A phenylalanine on a helix of the target, a DUF3299 domain-containing protein from Bacteroidota, lay within reach of all three CDR loops of the starting nanobody. Beside it were a leucine and a methionine, forming a largely nonpolar patch.

Target sequence: MRRLLFILFLSIAIPGSAQTKITWTTLQDVRFTEKYSEEEEANFFFPHFGSKVQALEGKEVYLKGYILALDPIDNYYLLSKSPMASCFFCGMGGPETVVELKLVPGSAVFEMDEVATIKGRLKLNDHDIYQCNYILEEAVPYKP

Starting nanobody: EVQLVESGGGLVQAGGSLRLSCVASGIDIKRLMLAWYRQPPGNERDWVATIVGGATNYADSVKGRFTVSRDNAKNTLYLQMNSLEPEDTATYYCWDWQLRIWGQGTLVTVSS

Predicted starting complex, target first:
Amino acid sequence: MRRLLFILFLSIAIPGSAQTKITWTTLQDVRFTEKYSEEEEANFFFPHFGSKVQALEGKEVYLKGYILALDPIDNYYLLSKSPMASCFFCGMGGPETVVELKLVPGSAVFEMDEVATIKGRLKLNDHDIYQCNYILEEAVPYKP
Amino acid sequence: EVQLVESGGGLVQAGGSLRLSCVASGIDIKRLMLAWYRQPPGNERDWVATIVGGATNYADSVKGRFTVSRDNAKNTLYLQMNSLEPEDTATYYCWDWQLRIWGQGTLVTVSS
């Protein structure tokens, strides 16, 4: 924990909501087990989120990483610990190394592998296999 | 219920070309994060190519010779393989990283 400068009243609806910096090390606070889905006839990774990331759920955070532009036309982007060539989808790292971005419409257009800091509300997903385990909702580019 | 089925393998002379297909069923392919892998006889599976959104990435051994593409209307992932070499002989699999499923594989044999 770096400098404890602040933030106790994030629930206050006053402008200047506190944003917590998180890192890819922060997101390592998760363990995975494989579960078989009879519906999908496949195994999938089920996340067991640790207490540190659970305490962050619902809070406004920011994270720096590499943009993966999955479908820019439909505003579908991920934030990755690593560039595309060495990311999760090239068989490197685990599911905790990517974050799904629910970008505010019109807030940005990104290119693949662009380095960006993204601010959003952290959501932990342990039930929808079609989304990442970590999601930033109402996500926007951010300059800390 | 989700299945990946590869096809298009066969015997080809060195320098030749093949196009492999991987048809997804039970889900829209644009919801999947697909890659091609290959397993040479008696060896481990090796990553070949990935398509994520409109971006592609390739293993160094195939870069410039292979092209991965996707046709969402046909729910199909393709691998165009050109300038084939005997070292490209392998069973080729498509893989979905999201559901962690493999297809059945399609055999490519490149003769000298």

All structures and binding effects here were predicted, and none was measured. Numbering runs sequentially along each chain rather than by an antibody scheme, and mutations always refer to the nanobody.

## Design 1: Gly53Leu + Arg100Gly

Gly53 in CDR2 grazed target Ala69 and Leu70, while Arg100 in CDR3 rested on target Phe45. Once both were mutated, the predicted interaction was undermined. No reliable pose emerged, and neither mutation could be singled out.

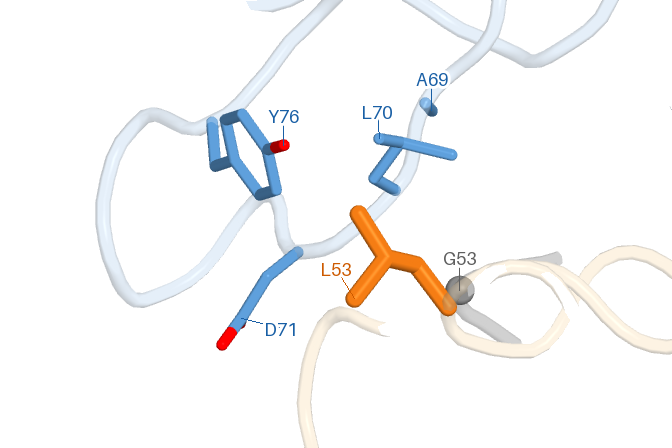
Gly53Leu laid onto the earlier pose, with the old side chain gray, the new one orange, and target Ala69, Leu70, Asp71 and Tyr76 blue. These views use one predicted model apiece and draw its polar contacts as dashes; the discussion ignores those that don't recur across predictions.

## Design 2: Arg31Leu + Trp97Leu

Arg31 in CDR1 touched target Tyr130, and Trp97 in CDR3 lay against target Phe88 and Phe89. The variant was expected to bind less tightly than the working design. Its placement was uncertain, but removing a broad ring from two phenylalanines may have cost packing.

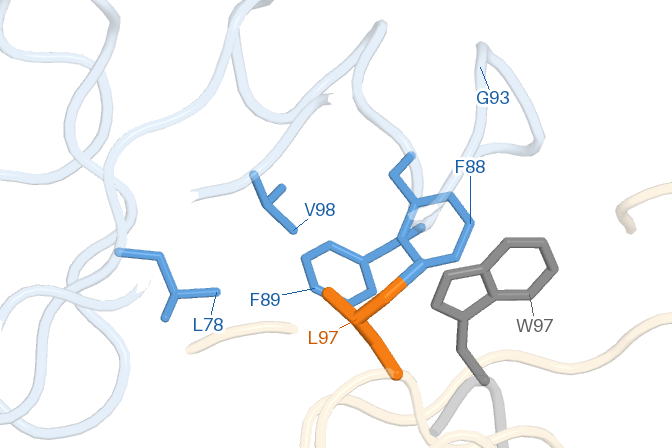
Trp97Leu near target Phe88, Phe89 and Val98.

## Design 3: Arg31Tyr + Leu99Asn

Arg31 and CDR3's Leu99 met adjacent target residues, Tyr130 and Ile129. In this variant, modelled binding was far weaker than in the working design. There was no dependable structure to explain why.

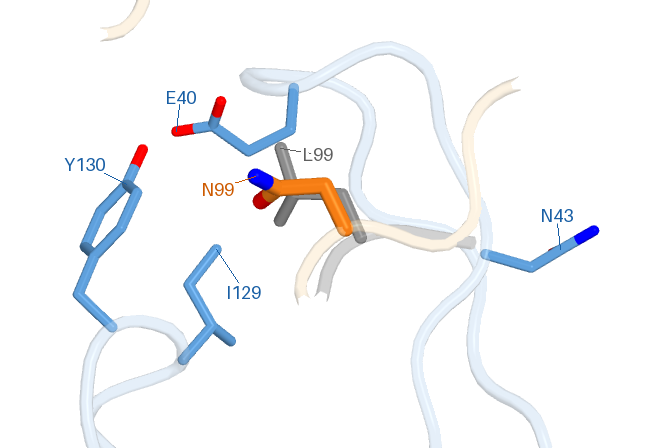
Leu99Asn laid onto the earlier pose, near target Ile129 and Tyr130.

## Design 4: Gly53Ala

Here Gly53, at the edge of target Ala69 and Leu70, changed alone. Against the working design, computed binding was judged worse, and the pose was unresolved. Since only a methyl group was added, the loop may have needed glycine's small size or backbone freedom.

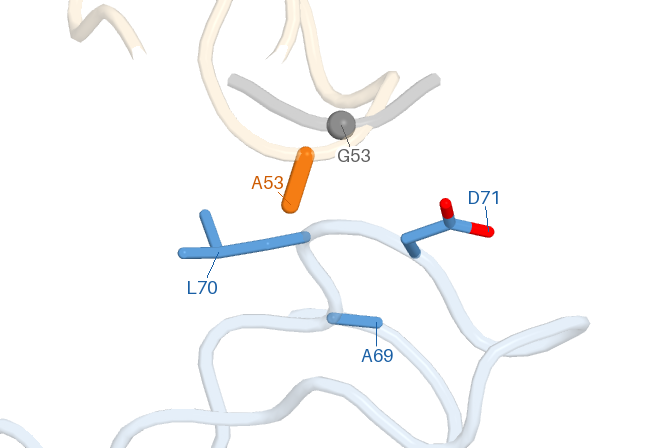
Gly53Ala laid onto the earlier pose, beside target Ala69, Leu70 and Asp71.

## Design 5: Val52Thr + Gly53Ser

Val52, next to the glycine in CDR2, nestled against target Leu70, Met84 and Phe89. With both mutations made, the predicted interaction weakened, leaving no trustworthy pose. A hydroxyl may have suited that greasy patch poorly, though losing glycine could have been enough.

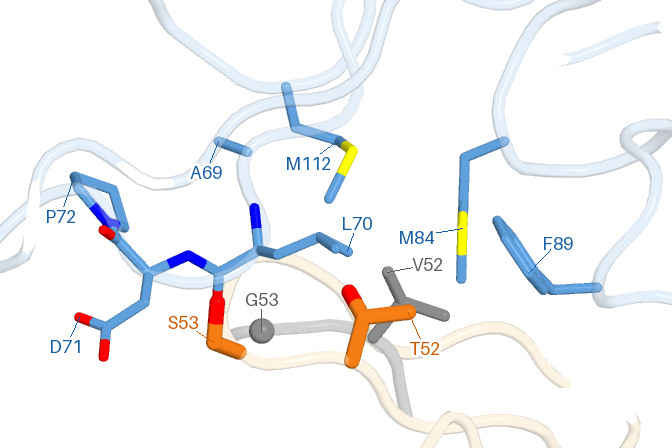
Val52Thr + Gly53Ser laid onto the earlier pose, near target Leu70, Met84 and Phe89.

## Design 6: Met33Ile + Leu99Ser

Met33 in CDR1 contacted target Leu70 and Phe89, and Leu99 leaned on target Ile129. This variant was expected to bind more tightly, and it became the working design.

Ile33 kept both of methionine's partners, Ser99 met target Tyr130 instead of Ile129, and Val52 lost touch with target Phe89. A less flexible side chain at 33 may have provided the same packing at a lower entropic cost, but the two mutations' contributions were not separated.

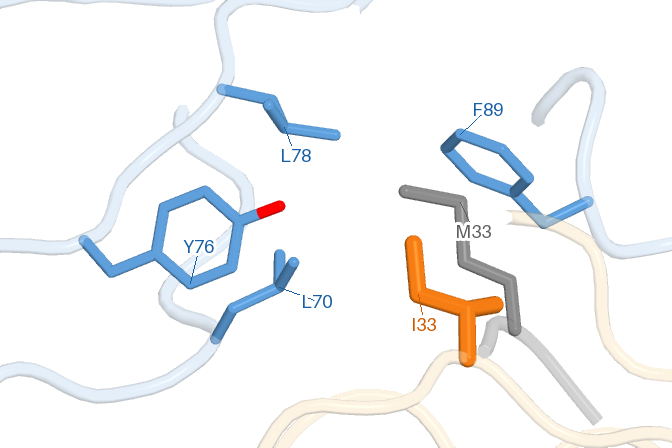
Met33Ile among target Leu70, Tyr76, Leu78 and Phe89.

## Design 7: Thr50Leu + Asn57Leu

In CDR2, Thr50 hydrogen-bonded to the target backbone at Phe89, and Asn57 did so at Ala85. In the double mutant, modelled binding was far weaker than in the working design. No pose was convincing, but leucine side chains cannot make either bond, which plausibly contributed.

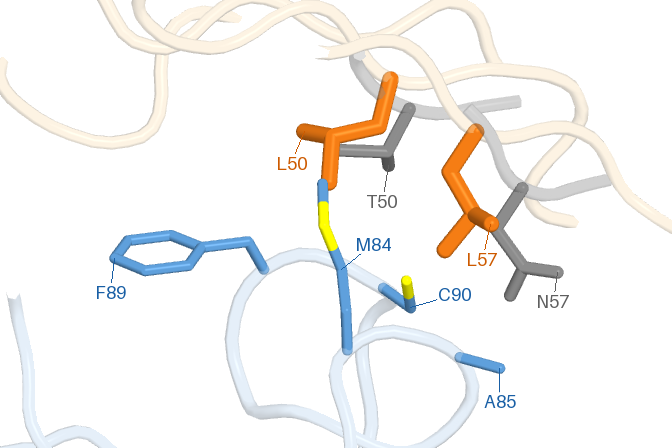
Thr50Leu + Asn57Leu near target Met84, Ala85, Phe89 and Cys90.

## Design 8: Asn57Lys

Besides making its hydrogen bond, Asn57 fitted against target Met84, Ala85 and Cys90. The lysine variant's predicted binding was judged worse than the working design's.

Lys57 touched only target Ala85, without the hydrogen bond. Val52 also left target Leu70, and the nanobody's Glu1 approached the like-charged target Glu40. A short amide probably fitted this stretch of backbone better than a long, charged chain.

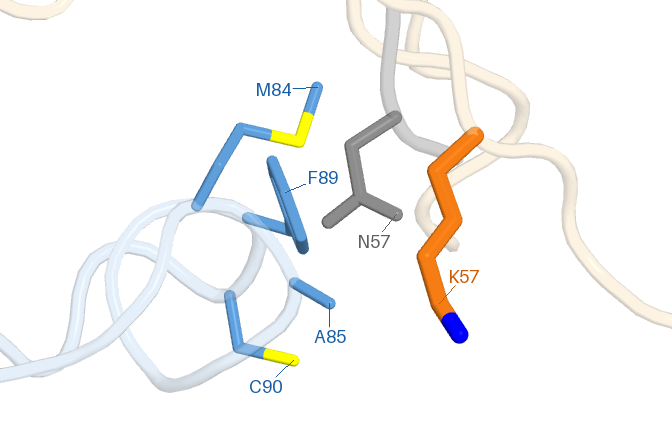
Asn57Lys beside target Met84, Ala85 and Cys90.

## Design 9: Gly53Val

Gly53 still only brushed target Ala69 and Leu70. Once valine replaced it, the computed interaction was undermined.

Val53 reached target Leu70 and Asp71, and CDR3 gained contacts, but the nanobody's Val52 and Ala55 both left target Met112, and Thr50 left target Cys90. Making room for a side chain apparently disturbed the seating of CDR2.

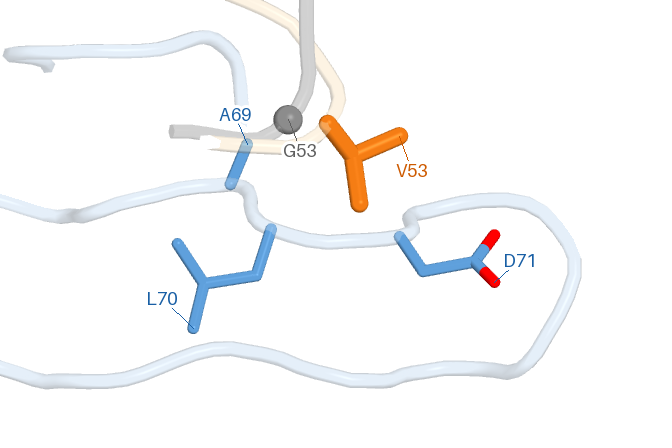
Gly53Val beside target Ala69, Leu70 and Asp71.

## Design 10: Val52Thr + Gly53Leu

In the working design, Val52 lay against target Leu70, Met84 and Met112, with Gly53 skimming the surface alongside. The variant was expected to bind far less tightly. It could not be placed reliably, and added polarity at 52 may have compounded the loss of glycine.

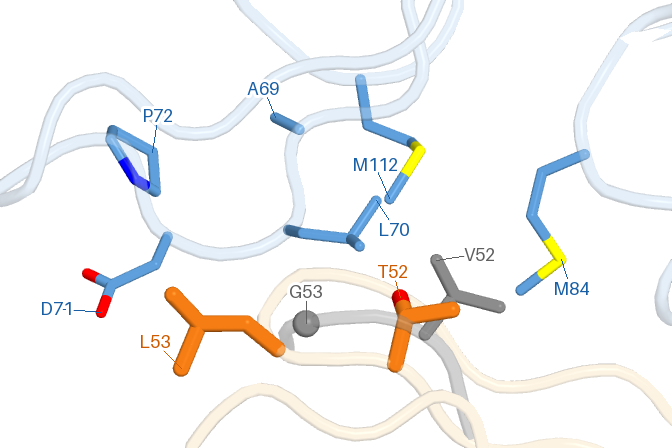
Val52Thr + Gly53Leu laid onto the earlier pose, near target Leu70, Met84 and Met112.

## Design 11: Gly53Phe + Ser99Tyr

Aromatic residues replaced Gly53, near target Leu70, and Ser99, on target Tyr130. In this variant, predicted binding was weaker than in the working design.

Phe53 met target Leu70 and Asp71, and Tyr99 met target Glu40. As with valine at 53, CDR2 let go of target Met112, suggesting a similar disturbance, although Tyr99 may have shared responsibility.

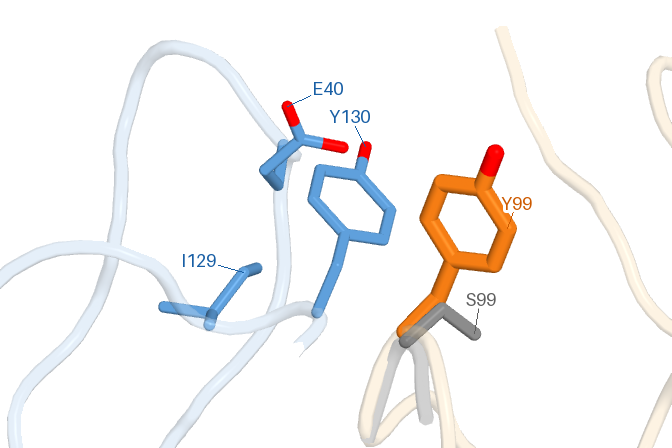
Ser99Tyr with target Glu40, Ile129 and Tyr130.

## Design 12: Thr50Tyr

Thr50 touched target Phe89 and Cys90 and hydrogen-bonded to the former's backbone. Compared with the working design, the variant's computed binding was judged about equivalent, and the mutation was not kept.

The pose shifted, with Tyr50 lying on target Met84 and bonding to its backbone. Trp97 gained target Val98, among other new contacts, while Ala55 and Asn57 lost packing. Gains and losses seemingly cancelled.

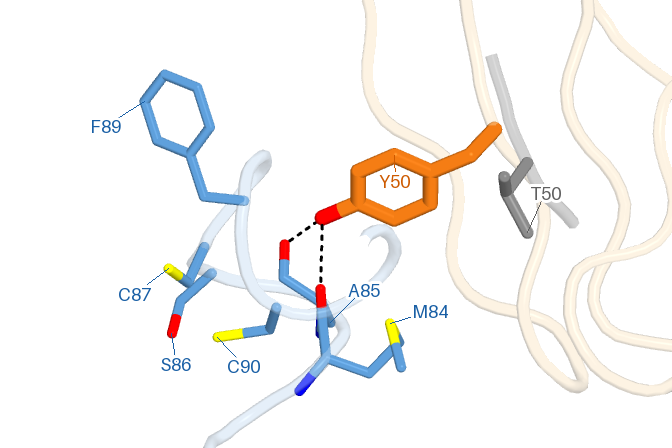
Thr50Tyr near target Met84, Phe89 and Cys90.

## Design 13: Gln98Leu

Gln98 in CDR3 rested on target Tyr130. Once it became leucine, the predicted interaction was greatly strengthened, and the mutation joined the working design.

Leu98 bridged target Tyr130 and Phe89. The nanobody's Val52 regained target Phe89, Trp97 reached target Gly91 and Ile101 met target Tyr130, though Thr50 lost target Cys90. A hydrocarbon side chain probably suited the space between two aromatic rings better than a polar amide, which is costly to strip of water.

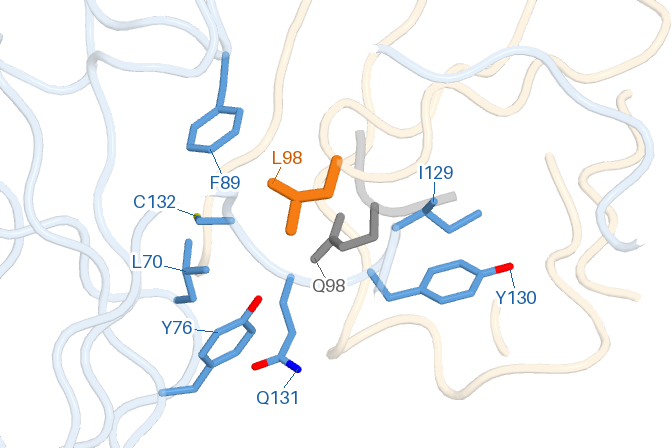
Gln98Leu among target Phe89, Tyr130, Gln131 and Cys132.

## Design 14: Gly53Ser + Thr56Lys

Both CDR2 residues made only glancing contact, Gly53 with target Ala69 and Leu70, and Thr56 with target Met84. The variant was expected to bind far less tightly than the working design. It gave no credible pose; the result fitted earlier glycine replacements, but lysine's share remained unknown.

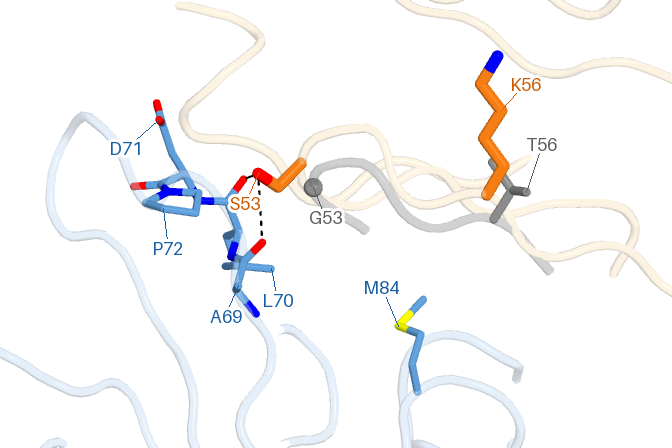
Gly53Ser + Thr56Lys near target Ala69, Leu70 and Met84.

## Design 15: Leu32Arg + Val52Ala

Leu32 in CDR1 scarcely reached target Tyr130, whereas Val52 contacted target Leu70, Met84, Phe89 and Met112. In this variant, modelled binding was stronger than in the working design, and both mutations were carried forward.

Arg32 remained peripheral and Ala52 kept only target Met84, but the pose shifted. The nanobody's Arg31 formed salt bridges with target Asp71 and Asp74, and its Val2 made a backbone hydrogen bond to target Glu40. These gains may have outweighed the loss of Thr50's hydrogen bond and some Asn57 packing. Which mutation drove the shift was unclear.

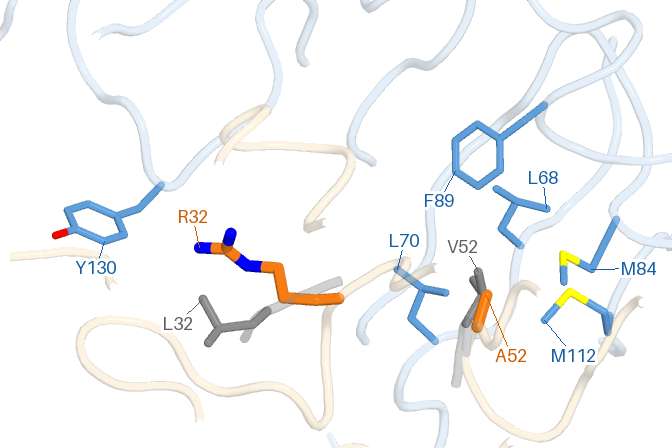
Leu32Arg + Val52Ala with target Leu70, Met84, Phe89, Met112 and Tyr130.

## Design 16: Ile33Phe + Gly53Phe

Ile33 sat on target Leu70, which Gly53 also grazed. Against the working design, predicted binding was judged far worse. The pose was uncertain, but two added rings may have crowded the same part of the target.

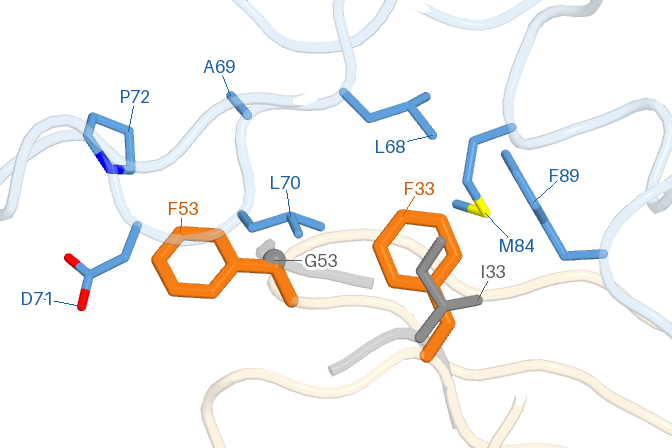
Ile33Phe + Gly53Phe near target Leu70, Asp71 and Phe89.

## Design 17: Ile33Leu

Ile33, on target Leu70, was exchanged for its isomer. Once that mutation was made, the computed interaction weakened. Leu33 contacted target Phe88 and Phe89 instead of Leu70, suggesting that shape mattered here beyond hydrophobicity.

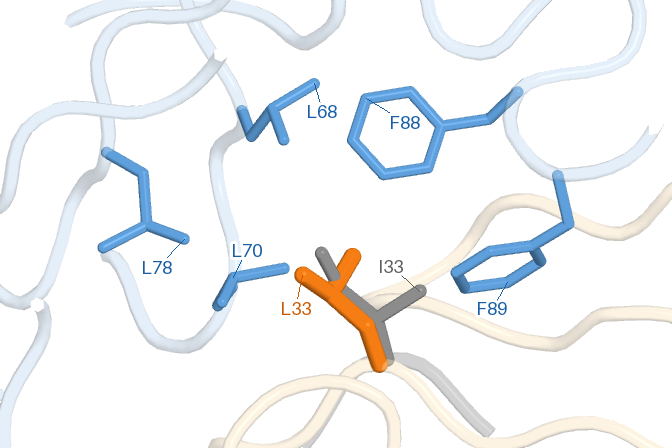
Ile33Leu among target Leu70, Phe88 and Phe89.

## The final design and the target's preferences

Design 15 was the best overall, carrying Leu32Arg + Met33Ile + Val52Ala + Gln98Leu + Leu99Ser. It was predicted to bind far better than the start, with a confidently modelled interface.

Final nanobody: EVQLVESGGGLVQAGGSLRLSCVASGIDIKRRILAWYRQPPGNERDWVATIAGGATNYADSVKGRFTVSRDNAKNTLYLQMNSLEPEDTATYYCWDWLSRIWGQGTLVTVSS

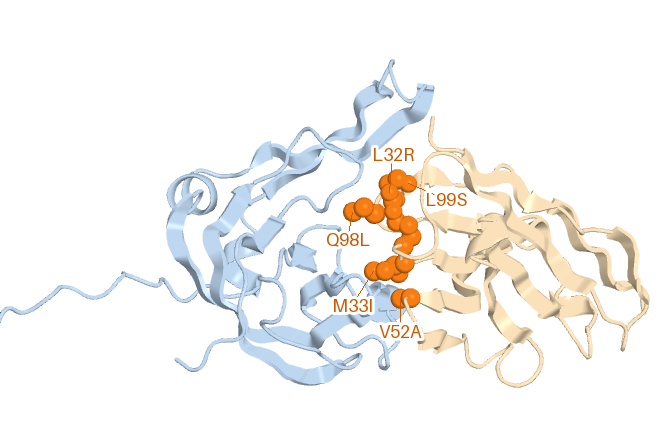
The final complex, with the target pale blue, the nanobody pale orange and side chains differing from the start as orange spheres.

The predictions favored a nonpolar core. Leucine at nanobody position 98 was the clearest single gain, finishing against target Tyr130, Gln131 and Cys132. Beside it, Trp97 covered target Phe89, Pro95 and Val98, while isoleucine at 33 held target Leu70 and fared better than leucine.

Around that core, the favored model placed the nanobody's positive Lys30 and Arg31 against target Asp71 and Asp74, its Trp47 on target Cys87 and Cys90, and its short, polar Asn57 on the backbone of target Ala85. Arg32, Ala52 and Ser99 were supported only as members of pairs, and position 50 accepted threonine or tyrosine, both able to hydrogen-bond to the target backbone.

The predictions argued against lysine at 57, against leucines at 50 and 57 together, and most consistently against replacing Gly53: every substitution tried there came with weaker predicted binding, even when the new side chain made contacts of its own.